Nanobody variants against the regulator BetI

The target is the HTH-type transcriptional regulator BetI from Alphaproteobacteria.

Target sequence: MPKLGMEPLRRRALIDAAISAIGERGTLDVTMSDIAGRAGVSSALAHHYFGAKDELLQATMRHLLAELNVDLVRALHATSSPRQRVSAVVAVSFSEVQFQPETIAAWLAFYVEAQRSDPLRRLLRIYARRLHSNLMSGLCGLLSRAESDEVAETTAALIDGFYIRRALKDGVPDAATAITLIEAYLETRLGPQETE

Starting nanobody, numbered sequentially along its chain: QVQLVETGGGLVQPGGSLRLSCTASGFTSNPYWMNWVRQAPGKGLEWLSLILTFVNVISYADSVKGRFTISRDNAKNTLYLQMNSLQPDDTAVYFCARQHLRGWGVDIDYFDHWGQGTQVTVSS

The two are predicted to dock like this:
């Protein structure tokens, strides 16, 4: 059977359309009808796949988390040292998917809405816990537990800060600059990275 | 558009060394996997090594580990493969290739840009 059906493609199209709609508006105040139109499907079909708009927005945030995790798992498999694991987490955080303007706008809109939405707040806490845990998985091979926790918190704050700054200044700083600055911080705490 | 150009191939005696270069243009500032792949005469493609741009996350195929070293000069936007202790079965066309960070592991089918290749010949 070369093809199982259209549902996965249409669900993905709706998620991508949601990111696009949020990115254009800068808020979660978008309609299911607008999202469905961007995805090339009827509003009725969009409601069939996701139910209400809020469920689609939650699915959109879950998708962004899943994409980050897939990229991270692949990058971590390529690492051969604790220091490489830390660098992999930093690099993946600035992937094309995560650091493009539409995606950043979606994350910021989710942050704002999470102040009054338990489902979105729970998803942000998953993001924060995963980032911390992934950083600790490398840092604990390099530092004491207490020092690792401090460096992980600082590194996570720097990553989040560059996301915010990217939204305020189109194109500045770019991903390479953000990675370079965070790696420079890490070198002050961990020592220079071995190149051999 | 992304372009990749390999140089540094040639003829070398067994036990010898060569350094391949791959100059990239048209890259975005986001991280990508950069890879070395080779194709021996009459054989399929063999993945050799990868590096994640902007950081030192590096991996090697078992067949070349310890003999080959991948590196990158970010200022020159150039990828290198230092090949030591070359043997006749290292004779191949060597390619550099890019993969999106979202790519499928080291699956060559997901490499989105390829250089034209450089010939390495190891013979007496």
């Amino acid at each position: 059977m070369p093809k199982l059906g259209m549902e996965p493609l249409r669900r993905r199209a709706l998620i991508d359309a949601a990111i696009s709609a949020i990115g254009e508006r800068g808020t979660l105040d978008v309609t299911m009808s607008d999202i469905a139109g961007r995805a090339g499907v009827s509003s009725a079909l969009a409601h069939h796949y996701f139910g209400a708009k809020d469920e689609l927005l939650q699915a959109t945030m879950r998708h962004l988390l899943a994409e980050l995790n897939v990229d991270l798992v692949r990058a971590l498999h390529a690492t051969s040292s604790p220091r490489q694991r830390v660098s992999a987490v930093v690099a993946v955080s600035f992937s094309e998917v995560q650091f493009q303007p539409e995606t950043i706008a979606a994350w910021l809109a989710f942050y704002v809405e999470a102040q009054r939405s338990d489902p979105l707040r729970r998803l942000l806490r998953i993001y924060a816990r995963r980032l911390h845990s992934n950083l600790m998985s490398g840092l604990c091979g390099l530092l004491s537990r207490a020092e690792s926790d401090e460096v992980a918190e600082t590194t996570a704050a720097l990553i989040d800060g560059f996301y915010i700054r990217r939204a305020l200044k189109d194109g500045v700083p770019d991903a390479a600059t953000a990675i370079t600055l965070i790696e420079a911080y890490l070198e002050t705490r961990l020592g220079p990275q071995e190149t051999e | 558009q992304v372009q990749l150009v390999e140089t540094g191939g040639g003829l070398v005696q067994p036990g010898g060394s060569l350094r391949l270069s791959c100059t990239a243009s048209g890259f975005t500032s986001n991280p990508y996997w950069m890879n070395w792949v080779r194709q021996a005469p009459g054989k399929g493609l063999e993945w050799l090594s990868l590096i994640l741009t902007f950081v030192n996350v590096i991996s090697y195929a078992d067949s070349v580990k310890g003999r080959f070293t991948i590196s990158r000069d970010n200022a020159k936007n150039t990828l290198y493969l230092q090949m030591n202790s070359l043997q006749p079965d290292d004779t191949a066309v060597y390619f550099c290739a890019r993969q999106h960070l979202r790519g499928w592991g080291v699956d060559i089918d997901y490499f989105d840009h390829w250089g034209q290749g450089t010939q390495v010949t190891v013979s007496s």

Every structure and outcome described here is a computed prediction, and none rests on a binding measurement.

Trial 1. W104->I changes a CDR3 tryptophan that only grazes target R74. The modelled interface improves greatly, and this variant becomes the baseline. I104 rests against R74, probably because a compact aliphatic group fits beside the arginine more easily than an indole. Elsewhere, binder N56 gains hydrogen bonds to target Q193 and E194, while binder R102 trades target V97 for V70 and is no longer near the like charge of target R12. These shifts may contribute too.

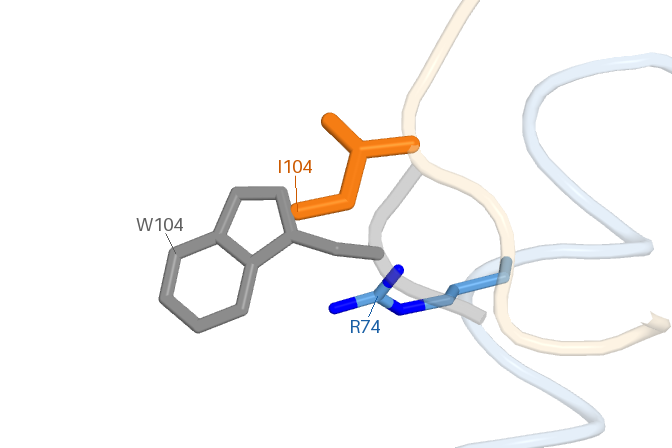
W104->I beside target R74, with the old side chain gray, the new one orange and target residues blue. Only one of the repeated predictions is pictured each time, with dashes for its possible hydrogen bonds; some don't hold up in repeat predictions, and the text doesn't count them.

Trial 2. N30->F/L101->H alters CDR1 and CDR3. N30 hydrogen-bonds to the backbone of target F94 and touches S95 and E96, while L101 lies against target D71 and S95. The result is a large predicted loss. No reliable binding geometry emerges. Phenylalanine cannot supply the amide's hydrogen bond and histidine is more polar than leucine, so either replacement could be responsible.

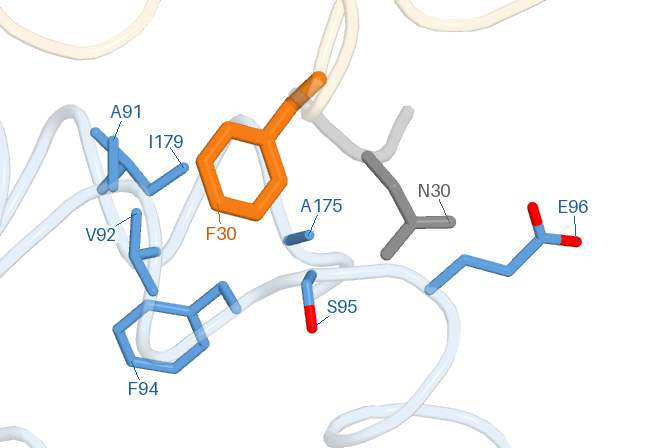
N30->F overlaid on the baseline pose, near target F94, S95 and E96.

Trial 3. V57->L lengthens a CDR2 side chain nestled among target A78, T79, Q84, S87 and A88. It is predicted to destabilize the complex severely. The nanobody can no longer be placed with confidence, which suggests that this niche suits a short, beta-branched group and that hydrophobicity alone is not enough.

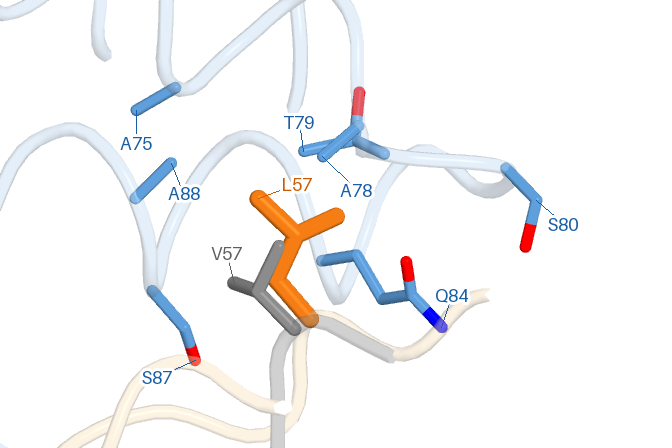
V57->L overlaid on the baseline pose, among target A78, T79, Q84, S87 and A88.

Trial 4. F54->W/L101->Y enlarges two residues: F54 in CDR2, which contacts target A176 and I179, and L101, which contacts target D71 and S95. The modelled interface deteriorates sharply. The binder's position becomes uncertain. Crowding is plausible at either site, but the pair does not show which matters more.

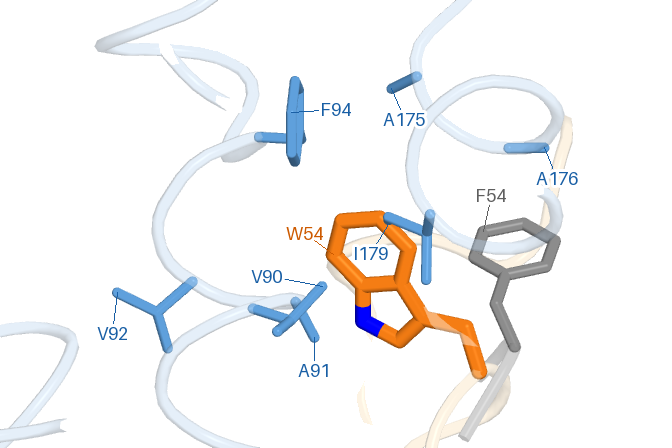
F54->W overlaid on the baseline pose, near target A91, A176 and I179.

Trial 5. S29->D/I104->D introduces two carboxylates. S29 in CDR1 touches target D174 and hydrogen-bonds to the backbone at A175 and A176, and I104 leans on target R74. The pair is predicted to be very harmful. There is no dependable model of the complex. Although D104 could in principle pair with R74, it gives up a nonpolar contact, and D29 may be repelled by target D174.

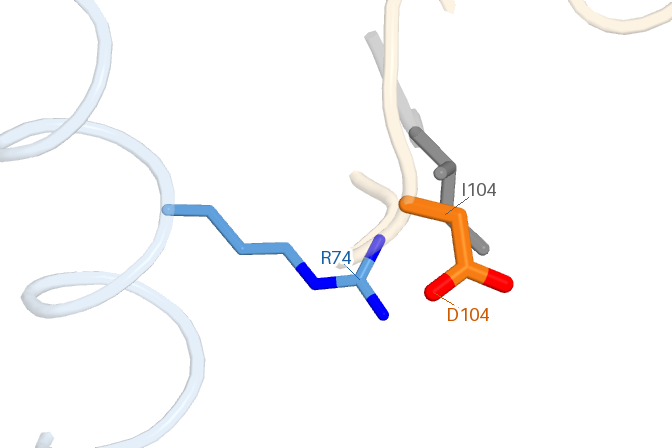
I104->D overlaid on the baseline pose, beside target R74.

Trial 6. P31->L/S59->T changes a CDR1 proline surrounded by target A91, F94, S95 and I179, along with a CDR2 serine that just brushes target A78. A large predicted loss follows. The variant finds no convincing placement. The proline's closer involvement makes its replacement the likelier cause, though this trial does not separate the two.

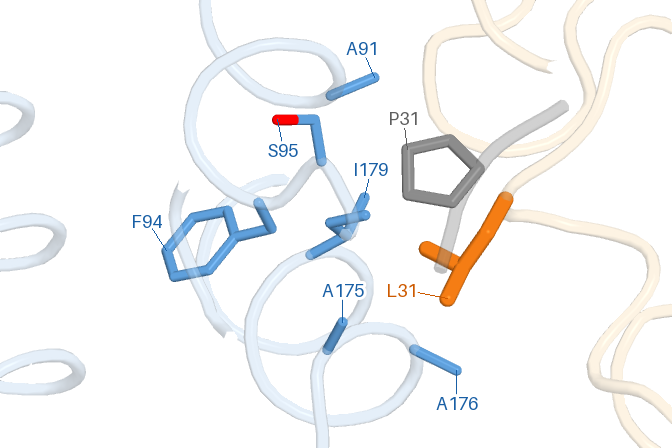
P31->L overlaid on the baseline pose, among target A91, F94, S95 and I179.

Trial 7. V55->K/V57->F replaces two CDR2 valines. V55 sits against target S87, A91 and E183, and V57 occupies the niche between target A78 and A88. The modelled interface deteriorates. The nanobody adopts a different pose, with F57 against target L9, R12, A13 and D16, and K55 only skimming target D16 and E102. The original site probably cannot accommodate one or both larger side chains.

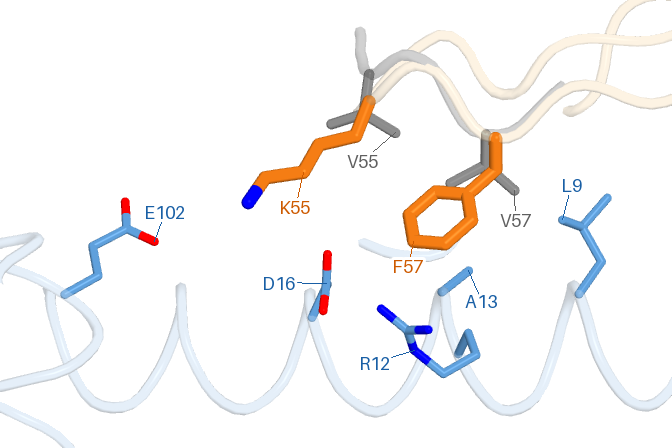
V55->K/V57->F with the two binders superimposed, near target L9, R12, A13, D16 and E102.

Trial 8. V55->T exchanges a methyl for a hydroxyl in the valine that meets target S87, A91 and E183. This is predicted to destabilize the complex greatly. Of those partners T55 keeps only S87, and binder I104 also loses its contact with target R74. Because threonine and valine are so similar in shape, the added polarity is the likely problem.

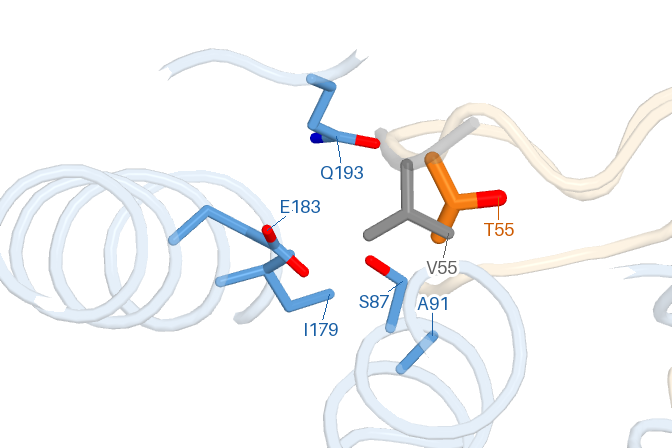
V55->T near target S87, A91 and E183.

Trial 9. L52->F/R102->F places phenylalanines in CDR2 and CDR3. L52 touches target A91. R102 forms salt bridges with target E67 and D71, contacts V70, and makes hydrogen bonds involving E67 and R74. The predicted loss is large. No trustworthy arrangement is found. Removing the positive charge from an acidic patch is a reasonable explanation, but a ring at binder position 52 could also crowd the interface.

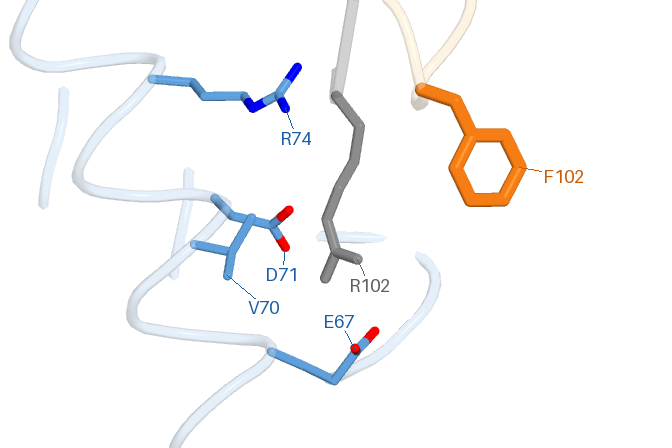
R102->F overlaid on the baseline pose, near target E67, V70, D71 and R74.

Trial 10. F54->A removes the CDR2 ring that covers target A176 and I179. The replacement is predicted to be highly harmful. The binding mode is left unresolved. A methyl group presumably cannot reach across this hydrophobic patch, which points to the phenyl ring as an anchor.

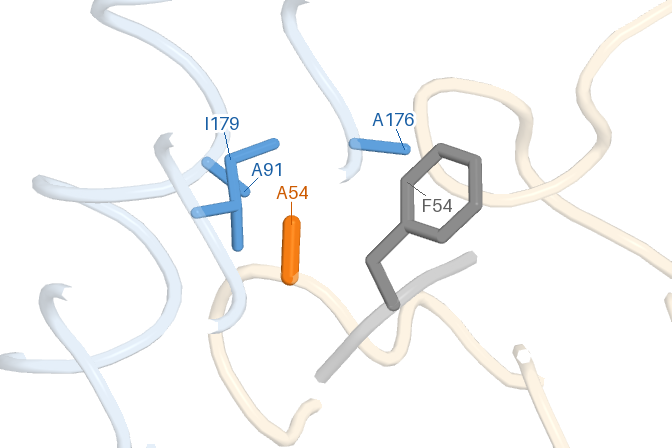
F54->A overlaid on the baseline pose, near target A91, A176 and I179.

Trial 11. L101->F puts a ring in place of the CDR3 leucine beside target D71 and S95. The modelled interface deteriorates markedly. F101 keeps both contacts and adds target V92, while binder N56 loses its hydrogen bonds to target Q193 and E194, and binder R102 shifts from target V70 to V97. The local contacts do not explain the result, although the ring may nudge the nanobody enough to disturb distant bonds.

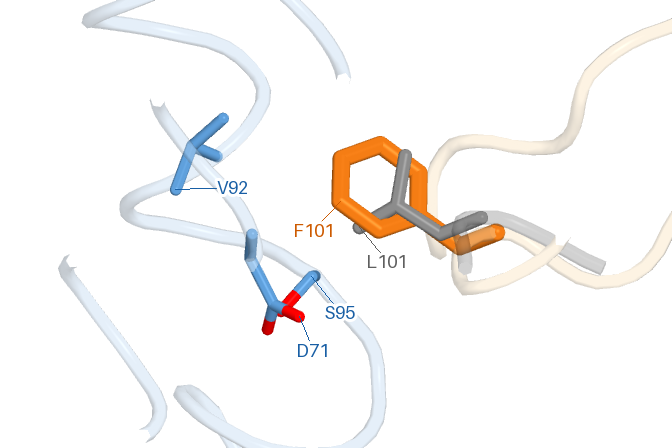
L101->F beside target D71, V92 and S95.

Trial 12. S29->D/V55->G changes the serine lying along target D174, A175 and A176, and the valine facing target S87, A91 and E183. Together they produce a large predicted loss. The model gives no reliable contacts to inspect. Charge repulsion near target D174 could contribute, as could the gap and extra flexibility that glycine brings to CDR2.

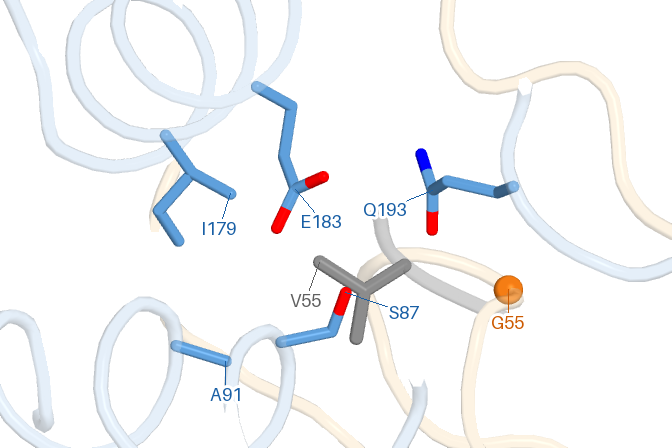
V55->G overlaid on the baseline pose, near target S87, A91 and E183.

Trial 13. P31->V changes only the CDR1 proline tucked against target A91, F94, S95 and I179. It is predicted to destabilize the complex strongly. The nanobody has no well-defined placement. Valine is nonpolar and close to proline in size, so the ring's shape or its restraint on the backbone probably matters, which also fits the leucine result in trial 6.

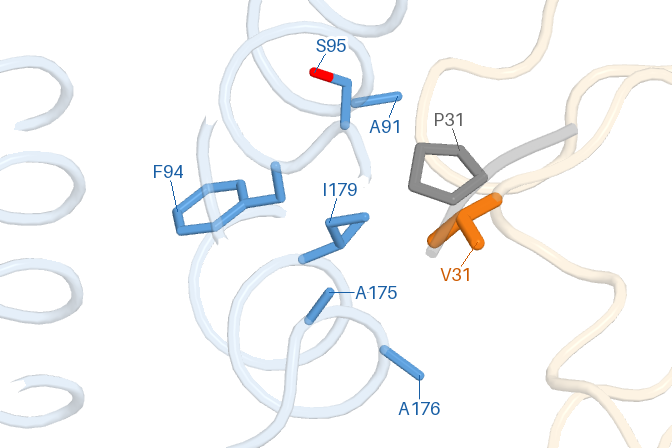
P31->V overlaid on the baseline pose, among target A91, F94, S95 and I179.

Trial 14. G105->P/V106->G alters adjacent CDR3 residues, neither of which has a consistent target contact in the baseline. The outcome is a predicted gain, and both replacements join W104->I in the new baseline. P105 lies against target R74 and A78, while G106 has no regular partner. The backbone of binder I58 gains a hydrogen bond to target Q84. In exchange, binder S29 loses its bond to target A175, and binder V55 and R102 lose contact with target A91 and V70, respectively. Proline may add surface and stiffen the loop while glycine eases the turn, but neither is tested alone.

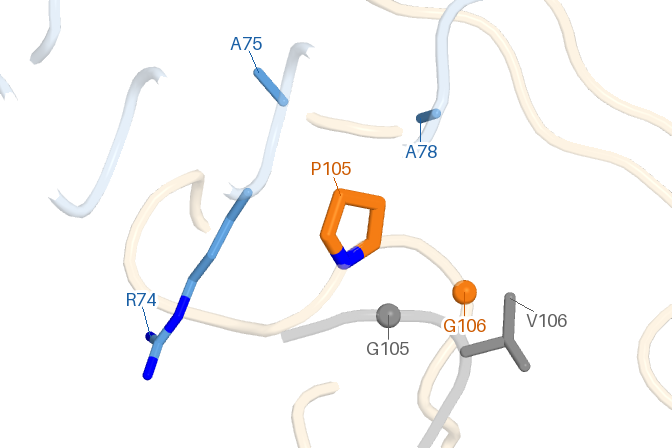
G105->P/V106->G with the two binders superimposed, near target R74, A75 and A78.

Trial 15. V57->K puts a long, charged side chain where the CDR2 valine meets target T79, Q84, S87 and A88. It is predicted to be very harmful. No credible binding geometry remains. These neighbours offer no acidic partner for lysine, and the leucine result in trial 3 already suggests that space is limited.

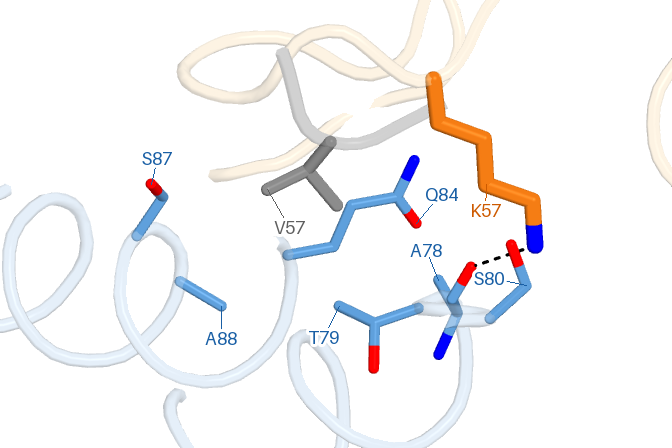
V57->K among target T79, Q84, S87 and A88.

The best design overall comes from trial 14 and carries W104->I/G105->P/V106->G. It has a confidently modelled interface and shows a large predicted gain over the start.

Final sequence: QVQLVETGGGLVQPGGSLRLSCTASGFTSNPYWMNWVRQAPGKGLEWLSLILTFVNVISYADSVKGRFTISRDNAKNTLYLQMNSLQPDDTAVYFCARQHLRGIPGDIDYFDHWGQGTQVTVSS

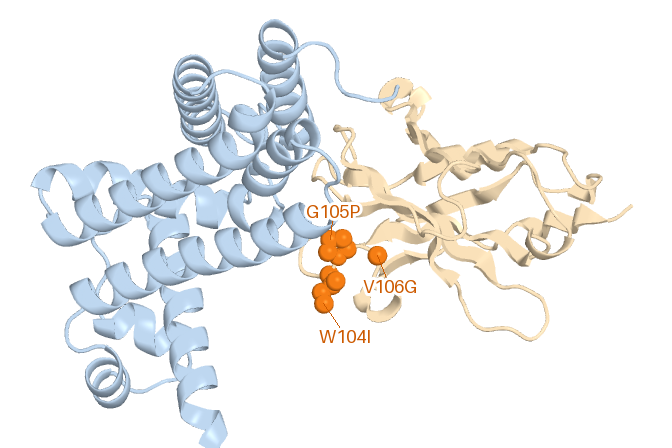
The final complex, with the target pale blue, the binder pale orange and the side chains that differ from the start as orange spheres.

Against BetI, the predictions favor closely fitted nonpolar residues in CDR1 and CDR2. On the binder, that means proline at 31 against target A91, F94, S95 and I179, phenylalanine at 54 over target A176 and I179, and valines at 55 and 57 along the target helix around S87. Hydrogen bonds from binder S29, N56 and I58 accompany this core, and binder R102 pairs with target E67 and D71, though no trial isolates their contributions.

In CDR3, the predictions favor leucine over phenylalanine at 101, isoleucine over tryptophan at 104 beside target R74, and a proline-glycine pair at 105 and 106. They argue against longer or charged side chains at binder position 57, added polarity at 55, and removing the ring at 31 or 54. Aspartate at binder position 29 is also suspect, although it appears only alongside other replacements.